Mutating a nanobody against a Rhizobium DUF3509 protein

The target is a DUF3509 domain-containing protein from Rhizobium: MNLDISPIFRPYLDEAIARFTYLHPEVAVTTTEGGVEVSSSDLDLIAAFRHTLYRQKIHRETEMLRRAVIERLLR

The starting binder is a nanobody, numbered sequentially rather than by an antibody scheme: DVQLVESGGGLVQPGGSLRLSCAASGFTFSDYYMGWFRQAPGKEREFIGTISLSGGAIWYAVSEKGRFTISRDNSKNTLYLQMNSLRPEDTAVYYCARSKAGNVRNFADYWGQGTLVTVSS

Here is the predicted structure of the unmutated complex.
């Protein structure tokens, strides 16, 4: 199934694909020009992938903000 | 031609350490998910772990937590496996593999020839 992925999520695709396919070992996910192709059309799996990607973005952005605060404190 | 060449295997004493390398050529290394596997004599091939394209995310098989570290250097087209606290049961041929899909465990499309690790006193 071909999924369009917004540019704001694309930096997180690498790790999200790795995590999702680890948790769902029967599913392949490959990057495409517009987003990804998933080897299943199961709507629950597609939703799980989108959730994984969304959580990855939040996790990394929170980590970046925390690091920036630490760096400011260290000068 | 696509090549994956493992190196760094050899004889090591229990409790010792080894660092394996997997040199890649013939393809754009940074576009592929990479992983390590091993196969002991008479046993099925065992998944060790996988690493994301950038090296920022690494997933290990539960049995290998804490002793093995996977890394990659995309500027050198090389995948690494650092093995510490080696035990006789780690004796196996170690293989690297690549996948375009994020799951090397089930979607590897090319495998190296392997490097032998022997752990014995």
């Amino acid at each position: 199934m071909n999924l369009d992925i917004s540019p704001i999520f694309r930096p997180y695709l690498d790790e999200a694909i790795a995590r999702f396919t680890y948790l769902h070992p029967e599913v392949a996910v490959t990057t495409t020009e517009g987003g990804v192709e998933v080897s299943s059309s199961d709507l629950d799996l597609i939703a799980a992938f989108r959730h994984t990607l969304y959580r990855q973005k939040i996790h990394r952005e929170t980590e970046m903000l925390r690091r920036a605060v630490i760096e400011r404190l260290l000068r | 031609d696509v090549q994956l060449v493992e190196s760094g295997g050899g004889l090591v004493q229990p409790g010792g350490s080894l660092r394996l390398s997997c040199a890649a050529s013939g393809f754009t290394f940074s576009d592929y998910y990479m992983g390590w596997f091993r196969q002991a004599p008479g046993k099925e091939r065992e998944f060790i772990g996988t690493i994301s394209l950038s090296g920022g995310a690494i997933w290990y098989a539960v049995s290998e937590k804490g002793r093995f570290t996977i890394s990659r250097d995309n500027s050198k087209n090389t995948l690494y496996l650092q093995m510490n606290s080696l035990r006789p049961e780690d004796t196996a041929v170690y293989y690297c593999a690549r996948s375009k899909a994020g799951n090397v465990r089930n979607f590897a499309d090319y495998w190296g020839q392997g490097t032998l690790v022997t752990v014995s006193s």

Every structure and every effect on binding described here comes from computation, not from an experiment.

Is it true that mutating the binder's Leu53 to Lys and Ser54 to Gly, both in CDR2, would leave binding unaffected?

Prediction: No, binding would rise, and this variant becomes the current lead. Before and after, both positions hydrogen-bond through their backbones to Asp14 on a target helix, and residue 53 rests against it. Gly54 gives up the serine's side-chain bond. A positive lysine may suit the acidic Asp14 better than leucine does, but neither mutation is tested alone.

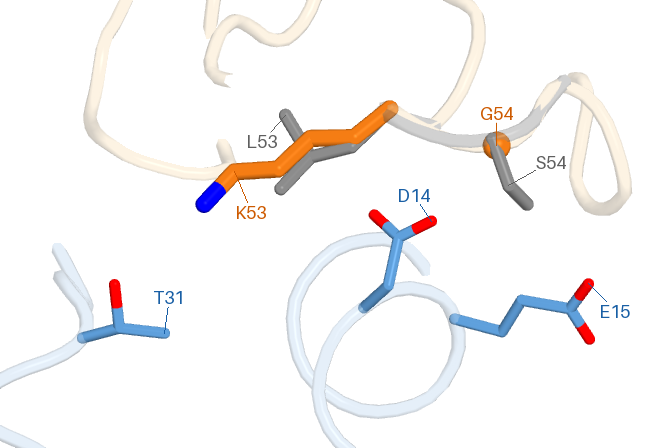
Leu53 to Lys and Ser54 to Gly, with old side chains in gray, new ones in orange and target Asp14, Glu15 and Thr31 in blue. Each close-up shows one of several predicted models, with close polar atoms joined by dashes; the text follows the consensus of the predictions, so the two can differ.

What happens to binding when the binder carries Ala101 to Phe in CDR3?

Prediction: Binding probably deteriorates sharply. Alanine lies against target Ala28, while phenylalanine also reaches Val29 and Thr30 on the adjoining strand. New hydrogen bonds appear elsewhere, but binder Asn103 stops packing against target Thr21, so the ring may be unsettling the fit of the loop.

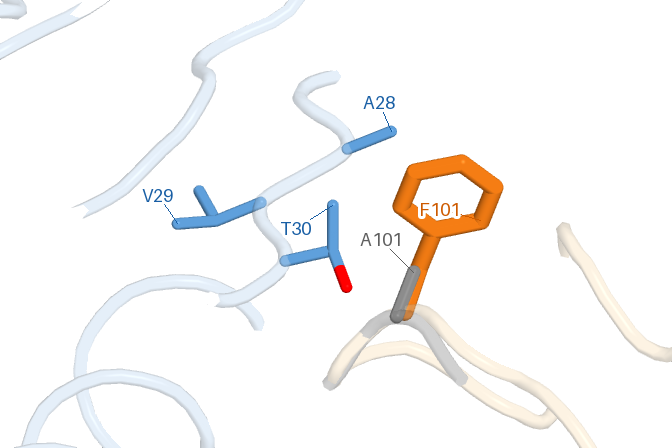
Ala101 to Phe, beside target Ala28, Val29 and Thr30.

Could you tell me whether the CDR3 variant Asn103 to His is expected to keep, gain or lose binding?

Prediction: It is likely to lose binding. Asparagine touches target Thr21 and Pro25 and hydrogen-bonds to the Pro25 backbone. Histidine keeps Thr21 but exchanges Pro25 for Tyr22, and the backbone bond between binder Gly102 and target Val29 disappears. The small amide seems better suited to this target loop.

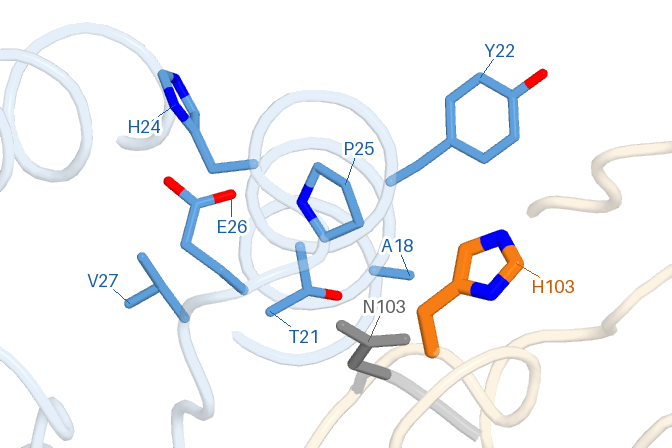
Asn103 to His, with target Thr21, Tyr22 and Pro25.

Tighter or looser binding after Ala101 to Pro in the binder?

Prediction: Much looser. Alanine sits against target Ala28, but the proline variant cannot be placed reliably, so its contacts are unknown. Proline restricts the backbone and removes its amide hydrogen, either of which could disturb CDR3.

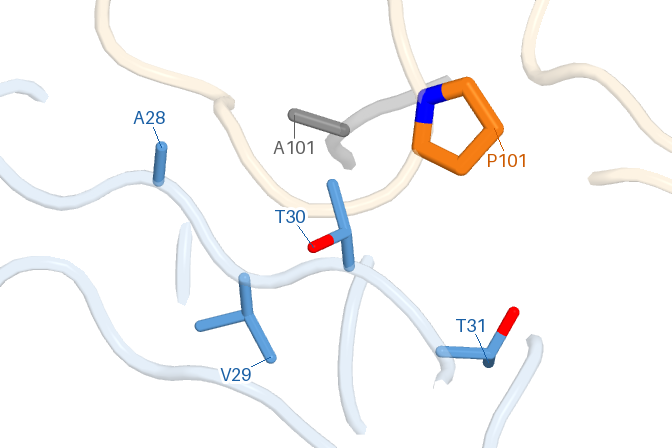
Ala101 to Pro, laid onto the earlier design's pose near target Ala28, Val29 and Thr30.

Does pairing Ser52 to Arg in CDR2 with Asn103 to His in CDR3 raise binding?

Prediction: It doesn't; it lowers it greatly. Ser52 only grazes target Asp14, Glu15 and Ala18, while Asn103 engages Thr21 and Pro25. The variant yields no dependable arrangement to compare. Histidine alone does less harm, which suggests that the long arginine adds a problem, perhaps crowding against the helix.

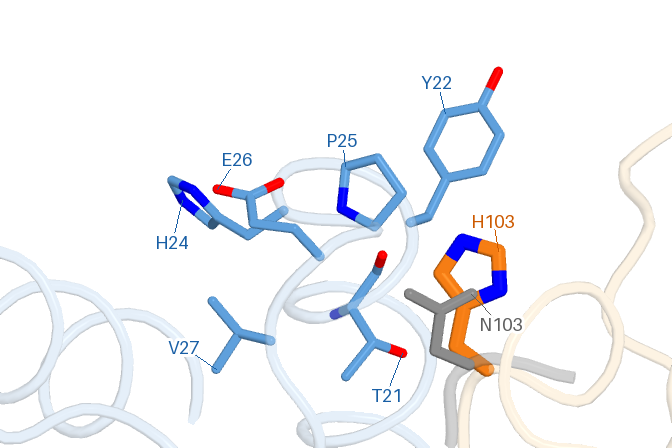
Asn103 to His, near target Thr21, Tyr22, Pro25 and Val27.

Is it true that Lys100 to Ser with Ala101 to Gly, both in CDR3, would leave binding unaffected?

Prediction: No, binding would drop steeply. Residue 100 only skims target Val29 and Thr30 in either form. Gly101 loses alanine's contact with Ala28 and merely brushes that same strand. A missing methyl group and a more flexible loop are plausible causes, though the loss of lysine may also matter.

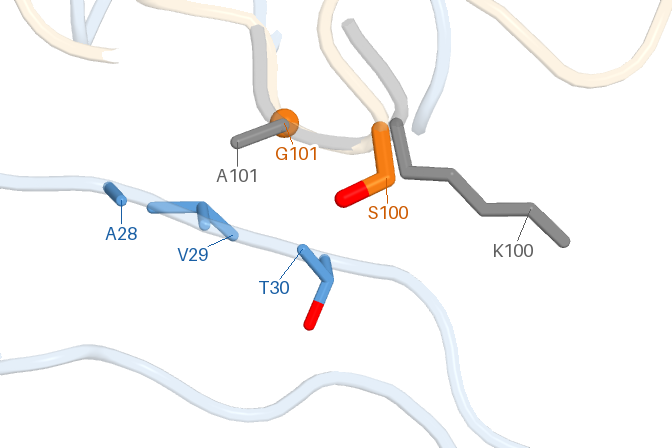
Lys100 to Ser and Ala101 to Gly, beside target Ala28, Val29 and Thr30.

What happens to binding when the binder carries Lys53 to Arg?

Prediction: Binding probably deteriorates. Arginine keeps lysine's contacts with target Asp14, adds a salt bridge to it and hydrogen-bonds to Thr31. Over in CDR3, Asn103 loses its backbone bond to target Thr21. The local contacts look favorable and do not explain the decline.

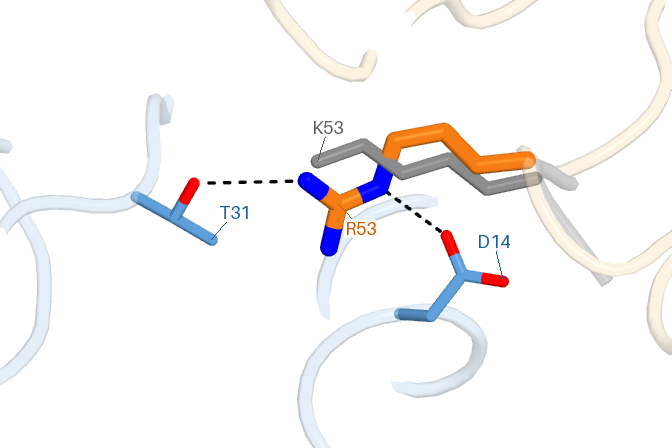
Lys53 to Arg, with target Asp14 and Thr31.

Is a variant with Tyr33 to Leu in CDR1 and Gly54 to Tyr in CDR2 expected to keep, gain or lose binding?

Prediction: It is likely to lose a great deal. In the current lead, Tyr33 hydrogen-bonds to the side chain and backbone of target Asp14 and leans on Ile17 and Ala18, while the Gly54 backbone also bonds to Asp14. The variant has no trustworthy placement. Leucine lacks the hydroxyl and tyrosine may be too bulky at 54, so either could be responsible.

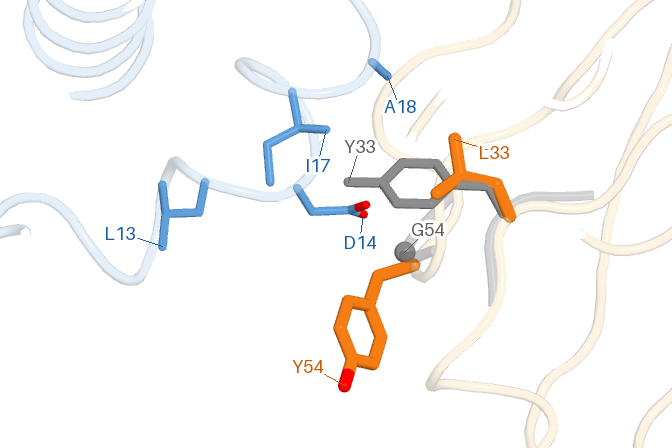
Tyr33 to Leu and Gly54 to Tyr, near target Asp14, Ile17 and Ala18.

Tighter or looser binding after Trp59 to Met in CDR2?

Prediction: Much tighter, and this becomes the current lead, retaining Lys53 and Gly54. Tryptophan spreads over target Ala18, Arg19 and Tyr22. Methionine touches only Tyr22, which the binder's framework Phe47 now meets too. In CDR3, Ala101 takes over from Gly102 in bonding to the target's Val29 backbone, and Asn103 trades its bond to Thr21 for one to the Val27 backbone. The slimmer, flexible side chain may let the whole binder settle more comfortably.

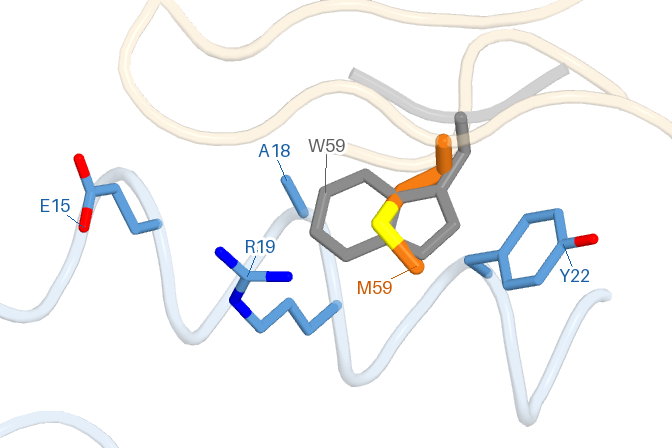
Trp59 to Met, beside target Ala18, Arg19 and Tyr22.

Does mutating the binder's Tyr33 to Phe, along with Gly56 to Pro in CDR2, raise binding?

Prediction: It doesn't; it lowers it sharply. Phenylalanine still rests on target Ile17 and Ala18 but, lacking a hydroxyl, forfeits the hydrogen bonds to Asp14. Pro56 touches target Glu15 in place of glycine's backbone bond to Arg60, and binder Phe47 leaves Tyr22. Both mutations remove polar contacts, so neither can be singled out.

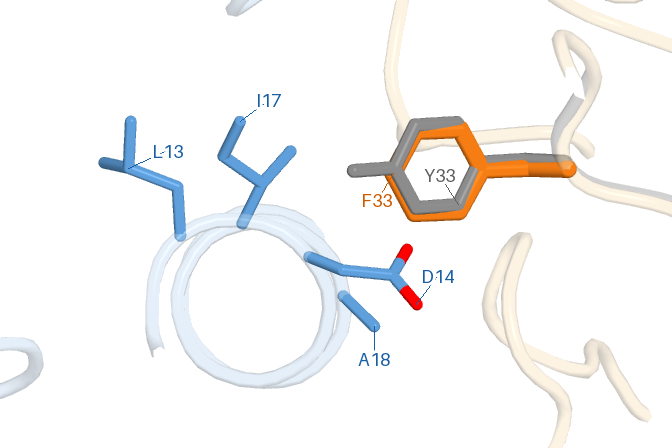
Tyr33 to Phe, with target Asp14, Ile17 and Ala18.

Is it true that Asn106 to Glu in CDR3 would leave binding unaffected?

Prediction: No, binding would drop. Asparagine hydrogen-bonds to the backbone of target Pro25, whereas glutamate only lies against that residue. Binder Asn103 also swaps its Val27 bond for one to Thr21. A likely reason is that the Pro25 carbonyl needs a hydrogen donor, which a carboxylate cannot supply.

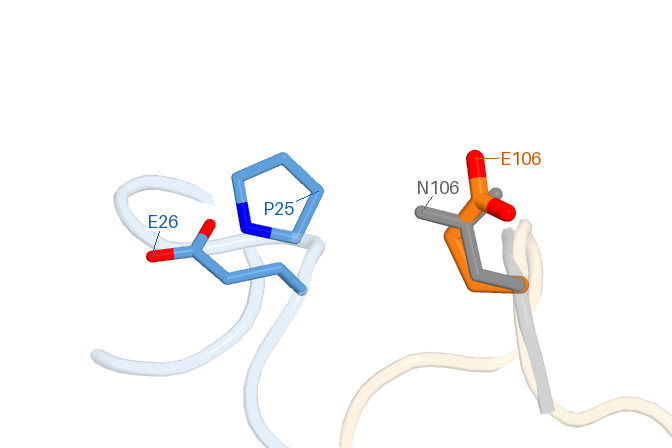
Asn106 to Glu, beside target Pro25 and Glu26.

What happens to binding when the binder carries Gly56 to Glu in CDR2 and Gly102 to Lys in CDR3?

Prediction: Binding probably deteriorates severely. In the current lead, these glycines bond through their backbones to target Arg60 and Thr21, respectively. No credible complex emerges for the variant. Such close backbone approaches may leave little room for long, charged side chains.

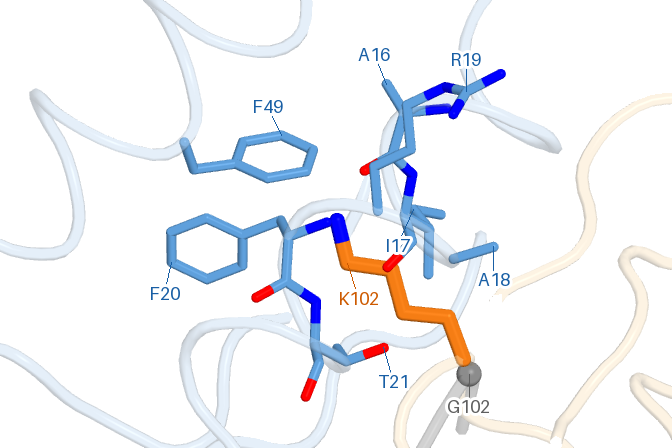
Gly102 to Lys, laid onto the earlier design's pose near target Ile17, Phe20 and Thr21.

May I ask whether returning the binder's Lys53 to Leu and Gly54 to Ser is expected to keep, gain or lose binding?

Prediction: It is likely to lose binding. Serine regains its side-chain hydrogen bond to target Asp14, but binder Tyr33 loses its own bond to that side chain. This reversal of the first step suggests that the Lys53 and Gly54 pair still helps when Met59 is present.

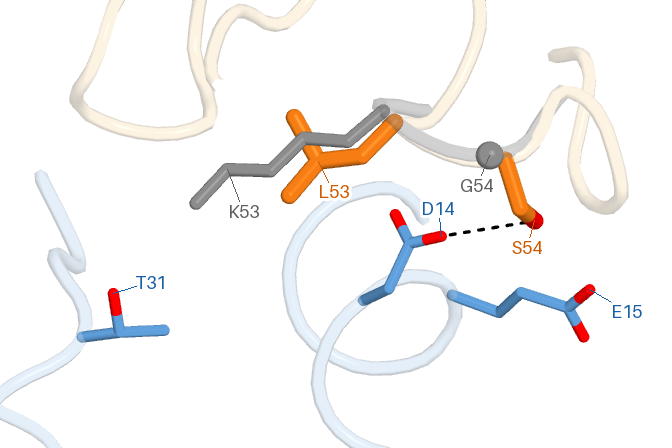
Lys53 to Leu and Gly54 to Ser, with target Asp14, Glu15 and Thr31.

Tighter or looser binding after Gly102 to Ser and Asn103 to Val in CDR3?

Prediction: Far looser. Gly102 bonds to target Thr21, and Asn103 to the backbones of Pro25 and Val27. Where the variant sits is uncertain. Valine's side chain cannot hydrogen-bond, and serine may disfavor a turn open to glycine, but their effects cannot be separated.

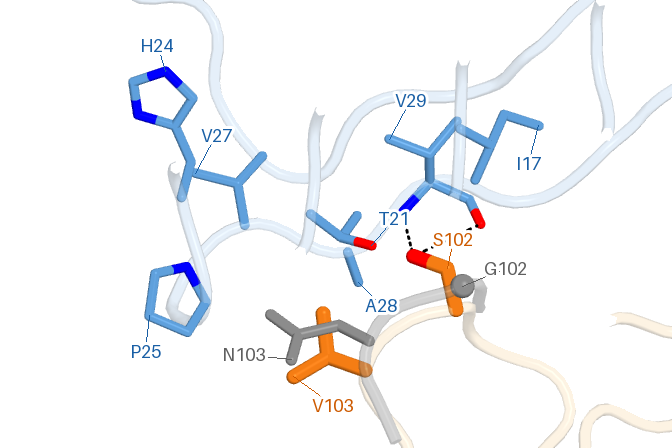
Gly102 to Ser and Asn103 to Val, near target Thr21, Pro25 and Val27.

Does Asn103 to Tyr together with Phe107 to Trp, both in CDR3, raise binding?

Prediction: It doesn't; it lowers it greatly. Tryptophan preserves phenylalanine's packing along target Glu26, Val27 and Ala28 and adds a bond to the Pro25 backbone. Tyr103 reaches Tyr22 and bonds through its backbone to Thr21, but gives up asparagine's bonds to Pro25 and Val27. Binder Gly102 also loses its bond to Thr21, and these losses may outweigh the gains.

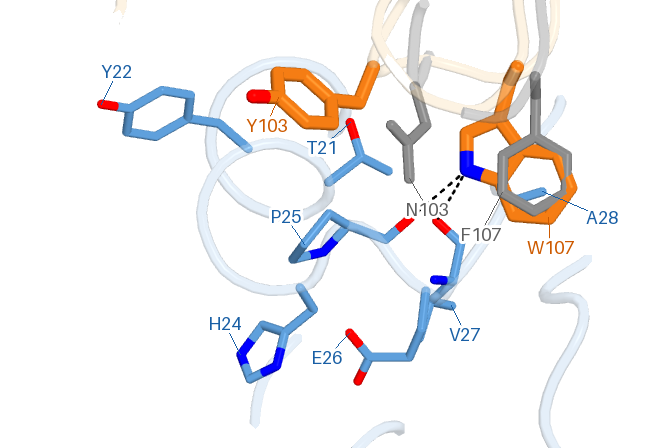
Asn103 to Tyr and Phe107 to Trp, with target Thr21, Tyr22 and Pro25 through Ala28.

Is it true that the binder's Asn103 to Tyr mutation alone would leave binding unaffected?

Prediction: No, binding would fall steeply. The bonds to the target's Pro25 and Val27 backbones vanish again, as does the bond from binder Gly102 to Thr21, and binder Phe47 parts from Tyr22. Tyrosine is thus enough for a large predicted loss, probably because its ring cannot stand in for the compact amide. The separate effect of Trp107 remains unknown.

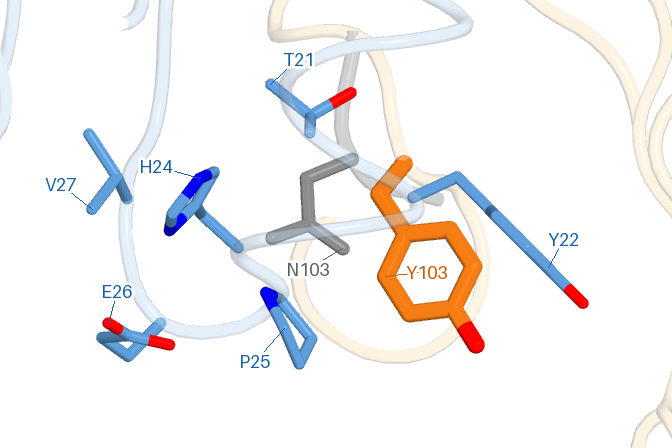
Asn103 to Tyr, beside target Thr21, Tyr22, Pro25 and Val27.

What happens to binding when the binder carries Ala101 to Val and Asn103 to Phe?

Prediction: Binding probably deteriorates greatly. Valine keeps alanine's contacts with target Ala28 and Val29. Phenylalanine, like tyrosine, lies against Thr21, Tyr22 and Pro25 without asparagine's bonds to the loop, and binder Tyr33, Phe47 and Gly102 also lose contacts. That resemblance points toward position 103, although valine is not tested alone.

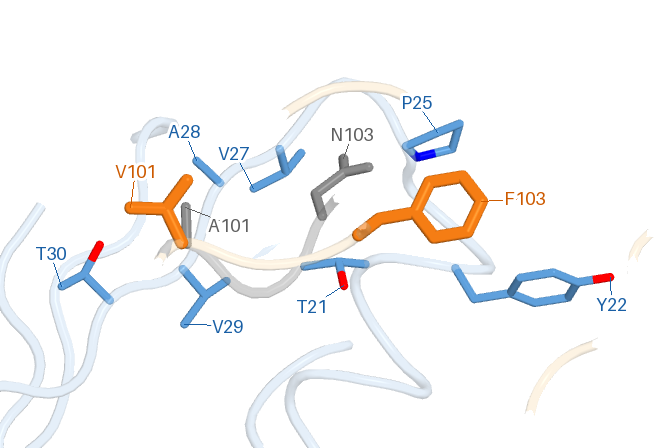
Ala101 to Val and Asn103 to Phe, with target Thr21, Tyr22, Pro25, Ala28 and Val29.

Which design comes out best overall?

It carries Leu53 to Lys, Ser54 to Gly and Trp59 to Met, has a confidently modelled interface, and is predicted to bind far better than the starting nanobody.

Its sequence is: DVQLVESGGGLVQPGGSLRLSCAASGFTFSDYYMGWFRQAPGKEREFIGTISKGGGAIMYAVSEKGRFTISRDNSKNTLYLQMNSLRPEDTAVYYCARSKAGNVRNFADYWGQGTLVTVSS

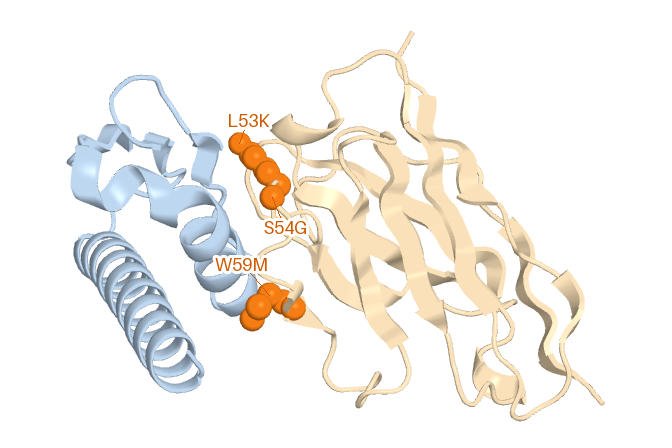
The whole final complex, with the target in pale blue, the binder in pale orange and the side chains that differ from the start as orange spheres.

What does this target want from a binder?

Around target Asp14, the predictions favor a tyrosine at binder position 33, offering a hydroxyl to the aspartate and a ring to Ile17 and Ala18. They also favor the Lys53 and Gly54 pair, whose backbones bond to the same aspartate. At target Tyr22, they prefer flexible methionine to tryptophan at position 59, with binder Phe47 alongside.

Along the target's Pro25 to Val29 stretch, they favor a compact CDR3 that hydrogen-bonds to exposed backbone, with small Ala101 and the amides of Asn103 and Asn106, while Phe107 supplies packing. Binder Gly56 and Gly102 make backbone bonds to target Arg60 and Thr21 and seem worth keeping, though they are changed only in paired mutations.

The predictions argue against rings at 103, phenylalanine or proline at 101, glutamate at 106 and arginine at 53. Extra contacts from a larger side chain are a poor guide to predicted binding here, since they often come with lost contacts elsewhere in the interface.